Designing a minibinder against a Vibrio PaaI family thioesterase

Target sequence: MDNGFNASHKSCIACGDTQANPISLGLKFQSSENNTVQCRYKVQEEHQGYQGMLHGGVAAMLVDAAMVNWLQIHGITRAMTAELNLRYHQTVAVGEQVDVEAKLVEQRHKIYRLKAKLSVSQQIRVSAEAKFIQAPNTKSA

Starting binder sequence: NEEEREEAAVKMAEEVFEIIRRRVEAGDDSPYMRQLMAALVNILQDMYFEYEPKFYPRLQKMIDYLVRQLAQ

The two are predicted to dock like this:
């Protein structure tokens, strides 16, 4: 299903269209209750770091993508990550089903602080907090 | 009240500024960092025009630093 949000991110490595970007994870984030966004992702062999385990950099991309999607679903486009802090609590295995979730913590002017988590069977495996700033709009008309 | 909201916004901008300053002083001169600095300058200039004059010294200090870095 193609909407205005998905059209602007067709080549995104996290939530892009896999036909437009074959290495995209193809994530589909959805609004959820309590003003959150979430998606589910099954860990693929192509995304491992150590044998059998999700690469820590891919986990970082998942939680960052969740926070960016929160911003975009709420109409905040062109957000730039100023800081991303992660904590790796437990490893994630290839084949595990992950739930990725993000929500707003604080907004002042065009500066946003969000948090995200990556869970397996309701156990938090990775947690994150980030600060974003919204860049000025530049229309490509 | 409005002054309290403006103080909170300036404080949050200062937090982001410090993150950027530390990276720049540690040698990060990437195009991404320069774009981040430019985006923050835009936000700080909006605050300068919108907020109470009591905030101007704090805002101007950050703007001056970032503009000098972007000019290099």
């Amino acid at each position: 299903m193609d909407n205005g949000f998905n059209a602007s991110h067709k080549s995104c490595i996290a939530c892009g269209d896999t036909q437009a970007n074959p290495i995209s994870l193809g994530l589909k984030f959805q609004s959820s209750e309590n003003n959150t966004v979430q998606c589910r992702y099954k860990v693929q062999e192509e995304h491992q770091g150590y044998q059998g385990m999700l690469h820590g950099g891919v986990a970082a991309m998942l939680v960052d993508a969740a926070m960016v999607n929160w911003l975009q679903i709420h109409g905040i486009t062109r957000a730039m990550t100023a800081e991303l802090n992660l904590r790796y609590h437990q490893t994630v295995a290839v084949g595990e089903q992950v739930d990725v979730e993000a929500k707003l913590v604080e907004q002042r002017h065009k500066i946003y602080r969000l948090k995200a988590k990556l869970s397996v069977s309701q156990q938090i495996r990775v947690s994150a907090e980030a600060k974003f700033i919204q860049a000025p709009n530049t229309k490509s008309a | 009240n409005e002054e309290e909201r403006e103080e909170a916004a300036v404080k949050m901008a200062e937090e982001v500024f410090e993150i950027i300053r530390r990276r720049v002083e540690a040698g990060d001169d990437s195009p991404y960092m320069r774009q981040l600095m430019a985006a923050l300058v835009n936000i700080l200039q909006d605050m300068y025009f919108e907020y109470e004059p009591k905030f101007y010294p704090r805002l101007q200090k950050m703007i001056d630093y970032l503009v000098r870095q972007l000019a290099q």

Every structure and binding effect described here is a computer prediction, not a measurement.

The first trial is N42E, where the binder's helix 2 rests against the target's P136. What does it do to predicted affinity? It raises it, and this variant becomes the incumbent, the best design so far. E42 touches the same proline and gains no partner, so the contacts don't explain the improvement.

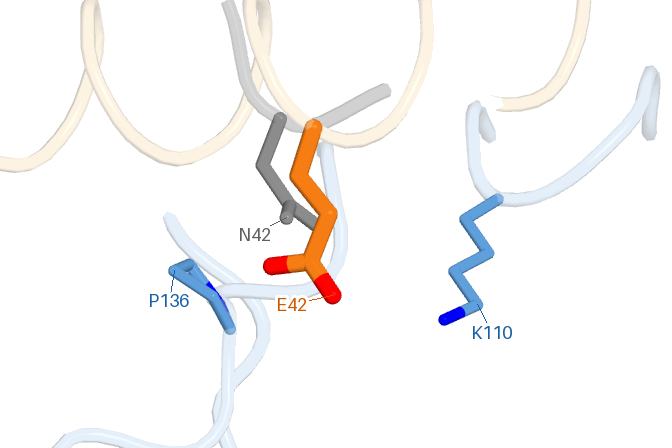
N42E beside target K110 and P136, with the old side chain gray, the new one orange and target residues blue. In every panel, a dashed line is a polar contact in that particular model; the discussion ignores those that don't recur across predictions.

L40K replaces a helix 2 leucine that only grazes the target's I133. Keep, cut, or indifferent? Cut; predicted binding is far worse, and the model cannot place the binder reliably. A charged lysine is probably costly in these greasy surroundings.

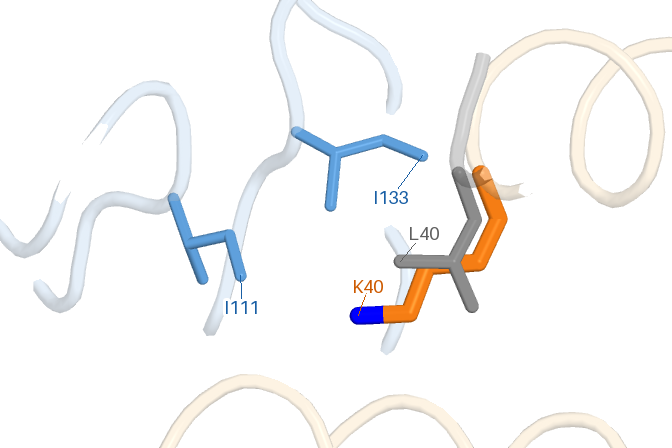
L40K with target I111 and I133.

E15D/M33G/V67E changes a helix 1 glutamate that forms a salt bridge with the target's K131, plus two residues with no stable hold on the target. Is it worth synthesizing for tighter binding? No, it is predicted to bind worse. The shorter D15 hardly reaches K131, but glycine could also weaken helix 2, and E67 could disturb helix 3. The blame can't be assigned.

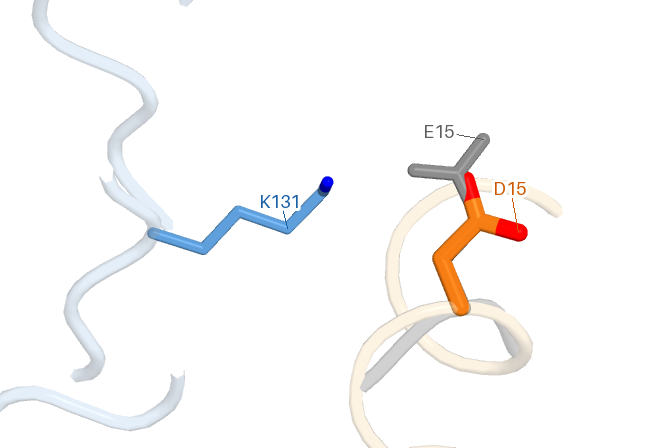
E15D with target K131.

D46E lengthens a helix 2 acid that lies against the target's H109. Is predicted binding tighter, looser, or the same? Tighter, and this is the new incumbent. E46 hydrogen-bonds to H109 and forms a salt bridge with the target's K110, although the binder's E15 loses its bridge. The extra methylene plausibly brings the carboxylate within reach of both loop residues.

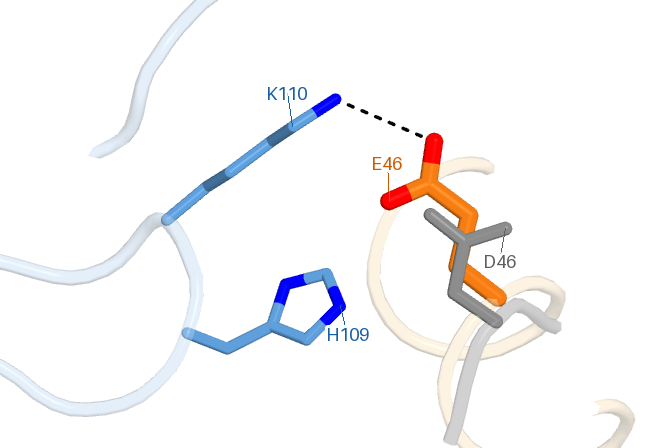
D46E with target H109 and K110.

E50R reverses a charge on helix 2 that just brushes the target's H109. Does it tighten or loosen the modelled complex? It loosens it greatly, so the incumbent stays. R50 makes no lasting contact, though the binder's Y51 gains a hydrogen bond to H109. Positive charge may be unwelcome near the loop carrying the target's K110.

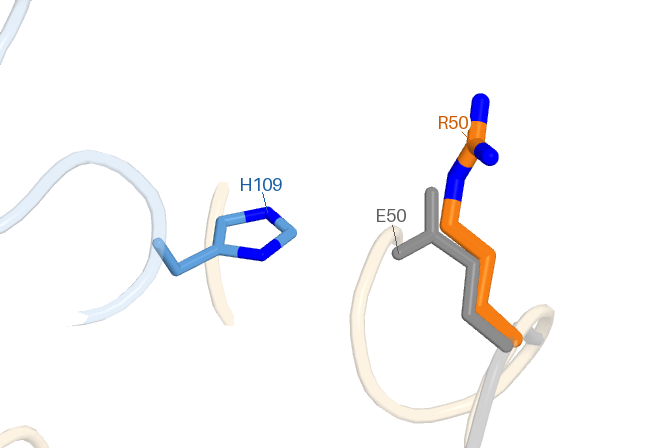
E50R with target H109.

E15W swaps out the glutamate that still leans on the target's K131. What happens to predicted affinity? It falls sharply, with no trustworthy binding arrangement, and the replacement is dropped. Tryptophan may be too bulky here, and it removes a negative charge beside that lysine.

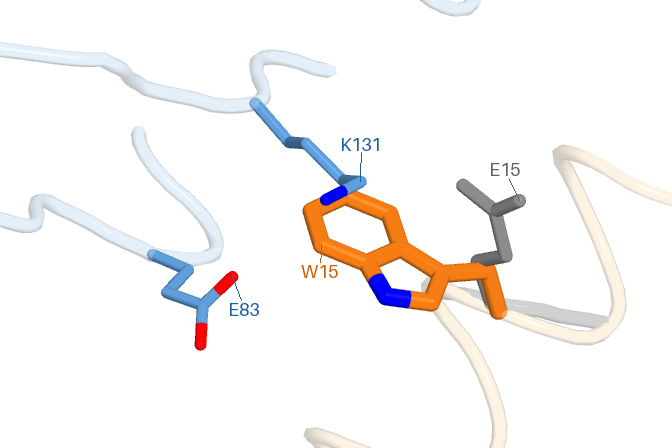
E15W, overlaid on the earlier design's pose, with target E83 and K131.

R23N replaces a helix 1 arginine that hydrogen-bonds to the backbone of the target's A82. What's the call: keep, cut, or indifferent? Indifferent; predicted binding is flat, and the incumbent retains R23. Asparagine loses the contact, which suggests this bond contributes little.

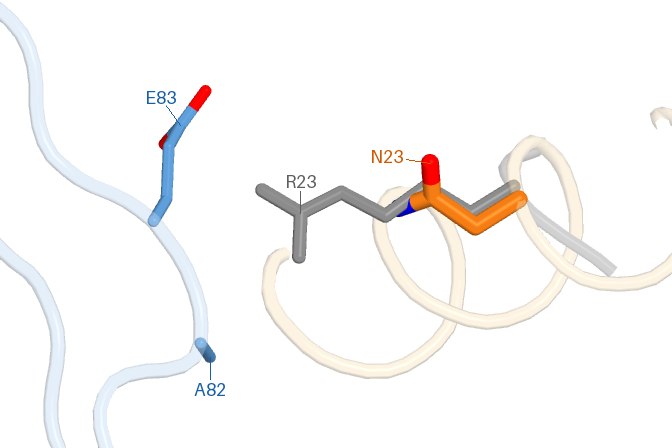
R23N with target A82 and E83.

I19R/A39V/F49A alters three binder residues: I19 touches the target's E83, A39 meets its I133 and A135, and F49 has no regular partner. Is this variant worth making? Yes, it is expected to bind better, and all three enter the incumbent. R19 forms a salt bridge with E83, while V39 offers more hydrophobic surface to the same two partners. A49 stays out of contact. Elsewhere, the binder's I43 trades target I111 for P136, E46 also reaches P136, and Y51 bonds to H109. No single replacement can take the credit.

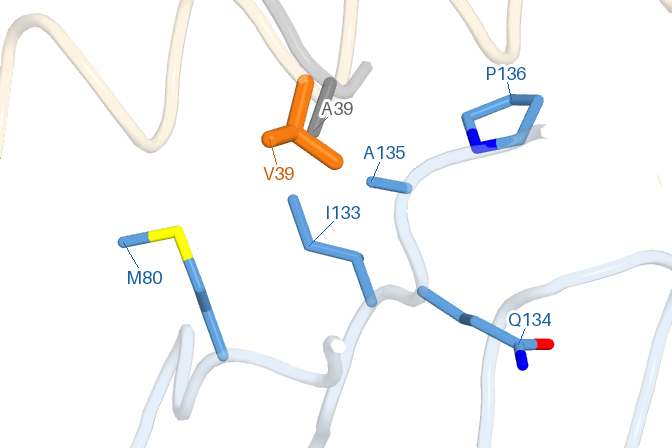
A39V with target M80, I133, A135 and P136.

A9D puts an acid where helix 1 skims the target's R108. What's the model's verdict: tighter, looser, or the same? The same, so it isn't adopted. D9 does form a salt bridge with R108, but binder M12, V16 and Y51 lose contacts with target Y112, I133 and H109, respectively. Those shifts may offset the gain.

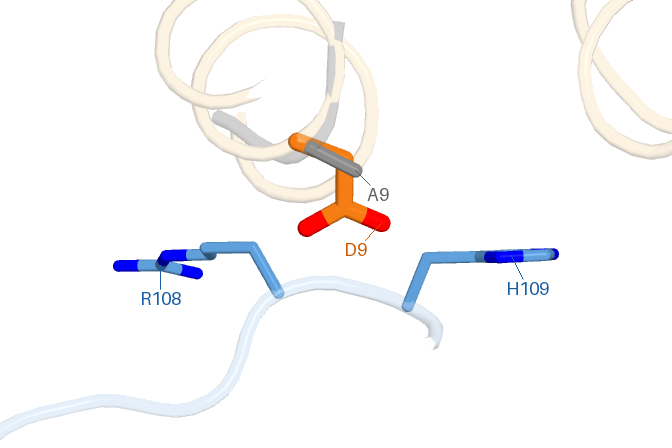
A9D with target R108 and H109.

I43L moves a branch in the helix 2 side chain that sits against the target's K110, I133 and P136. Does the computed complex tighten or loosen? Neither, and I43 stays. Leucine keeps K110 and I133 and exchanges P136 for H109. Either aliphatic shape seems to fit.

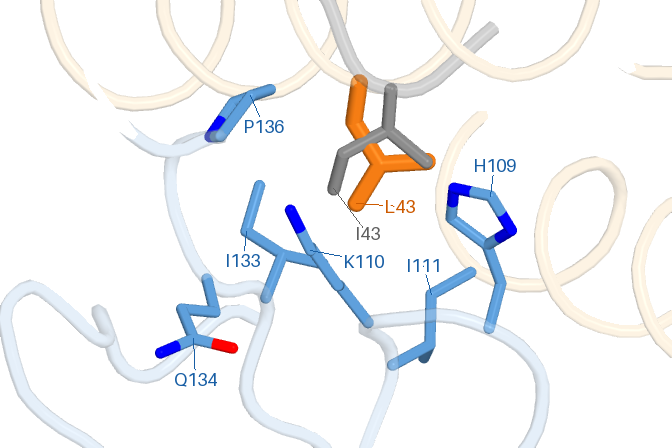
I43L with target H109, K110, I133 and P136.

M12A/E15Y/L36M spans two helices. The binder's M12 nestles among target E106, R108, I111, Y112 and R113; E15 now barely reaches K131; and L36 covers M80, A82 and I133. What does the trio do to predicted affinity? It lowers it drastically, leaving no dependable model of the complex, and is discarded. Trimming the well-surrounded methionine to alanine is a natural suspect, but the other replacements could contribute.

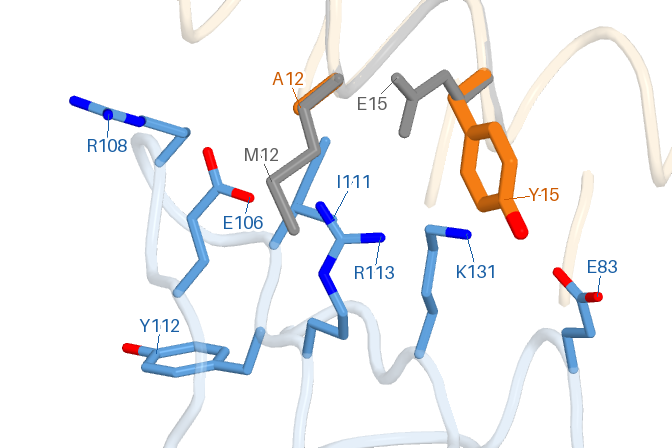
M12A/E15Y, overlaid on the earlier design's pose, with target R108, I111, R113 and K131.

E46D restores the original aspartate where glutamate now engages the target's H109, K110 and P136. Keep it, cut it, or shrug? Shrug; computed binding is flat, and E46 remains. D46 touches H109 and P136 without the hydrogen bond or salt bridge, while the binder's I43 picks up H109 and I111. Glutamate's earlier advantage apparently depends on the surrounding design.

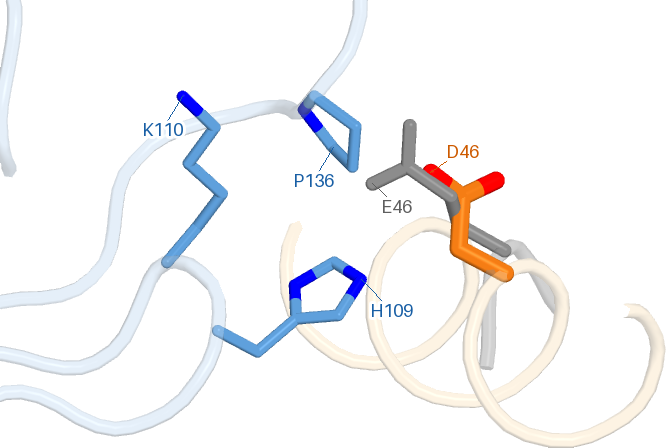
E46D with target H109, K110 and P136.

M12L/V16M/L36M reshuffles hydrophobic residues: M12 in its site around the target's I111, V16 against I133, and L36 over M80, A82 and I133. Would it be worth synthesizing? No, predicted binding is much worse. L12 loses Y112 and R113 while gaining K131, M16 spreads onto A82, I111 and K131, and M36 loses I133. Binder residues 42, 43 and 46 all leave P136. Together, the new shapes probably change how the helices sit.

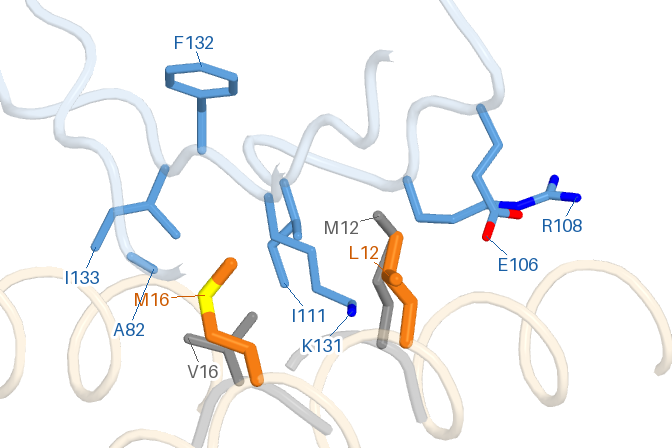
M12L/V16M with target A82, R108, I111, K131 and I133.

R19W/Y32S/E46W replaces the binder's salt-bridge partners for target E83 and K110, along with a helix 2 tyrosine that lies on M80 and hydrogen-bonds to the T81 backbone. Tighter, looser, or the same in the model? Far looser, so the incumbent stands. W19 touches A82 and E83, and W46 touches H109, but both bridges vanish. S32 hardly meets M80 and loses the backbone bond. Any of these losses could matter.

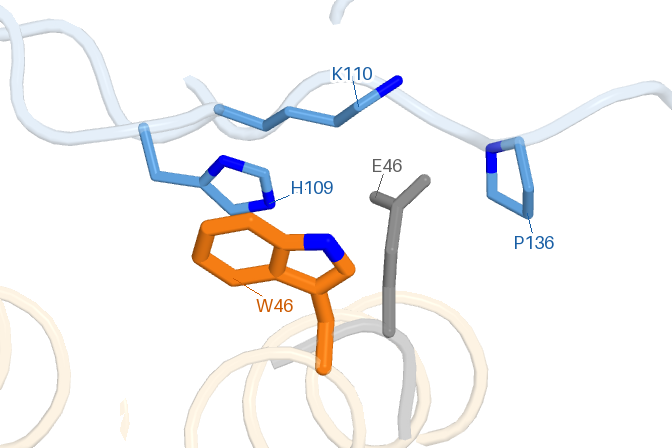
E46W with target H109, K110 and P136.

L40H returns to the leucine at the fringe of the target's I133. Does it tighten or loosen the modelled complex? Neither, and L40 is retained. Histidine makes fuller contact with I133 to no clear benefit. Being mostly uncharged, it may be tolerated where lysine is not.

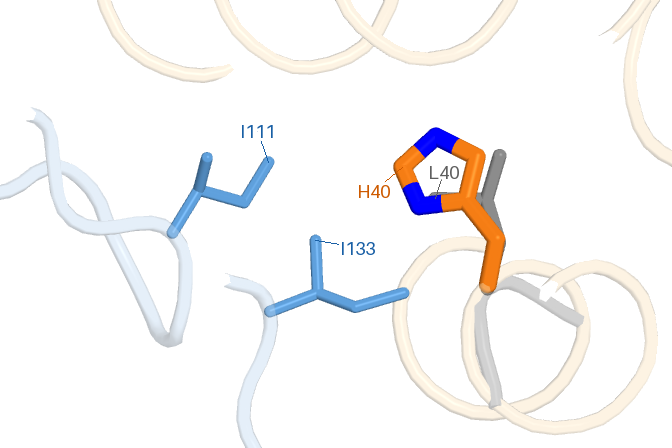
L40H with target I111 and I133.

E15R/L36P/I43F changes the glutamate near the target's K131 and two hydrophobic residues that share its I133. How does predicted affinity respond? It plunges, no credible pose emerges, and the set is rejected. Proline could break helix 2, arginine could repel K131, and phenylalanine could crowd its site; the trial cannot separate these.

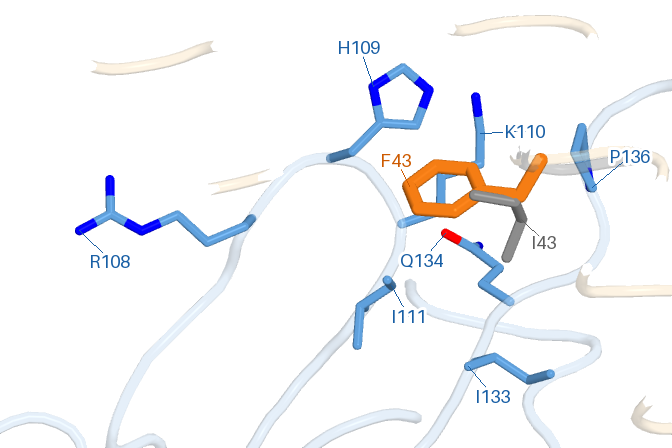
I43F, overlaid on the earlier design's pose, with target H109, K110, I133 and P136.

M12R/V39A/E46D changes the methionine beside the target's R108 and R113, the valine on I133 and A135, and the glutamate at H109 and K110. Keep, cut, or indifferent? Cut; predicted binding is far worse, without a reliable pose. E46D alone is neutral, and A39 works in earlier designs, so suspicion falls on placing R12 between two target arginines, though it is never tested alone.

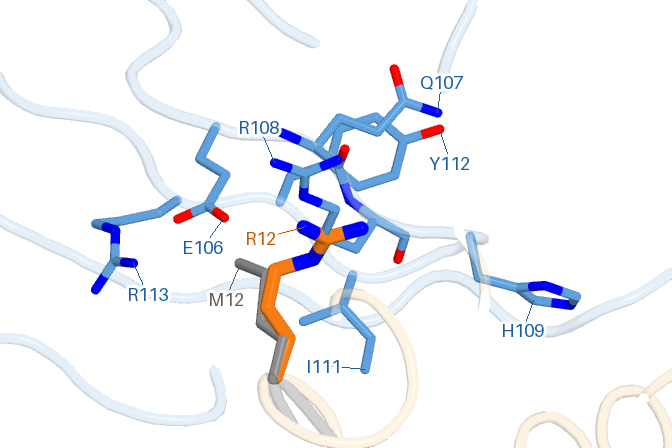
M12R, overlaid on the earlier design's pose, with target E106, R108, I111 and R113.

The best design overall carries I19R/A39V/N42E/D46E/F49A. It is predicted to bind far better than the starting design, with a confidently modelled interface.

Final binder sequence: NEEEREEAAVKMAEEVFERIRRRVEAGDDSPYMRQLMAVLVEILQEMYAEYEPKFYPRLQKMIDYLVRQLAQ

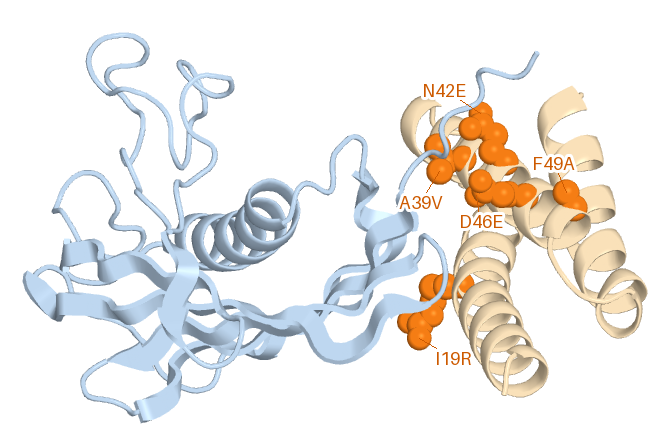
The final complex, with the target pale blue, the binder pale orange and side chains that differ from the start shown as orange spheres.

The predictions favor a hydrophobic center on the target's strands. Binder M12 fills the site around I111, while V16, L36, V39 and aliphatic residue 43, isoleucine or leucine, surround I133. Y32 covers M80 and bonds to the T81 backbone. Every variant changing M12, L36 or Y32 fares much worse, though always with other replacements present.

Around that center, the predictions favor complementary charge: arginine at binder position 19 for target E83, and acids at 42, 46 and 50 along the target's H109, K110 and P136 loops. Glutamate is the safest choice at 15, while extra polar contacts from 9 or 23 seem to add little. They argue against lysine at 40, arginine at 50 and tryptophan at 15 and, less directly, against proline in helix 2 or reshaping several central side chains at once.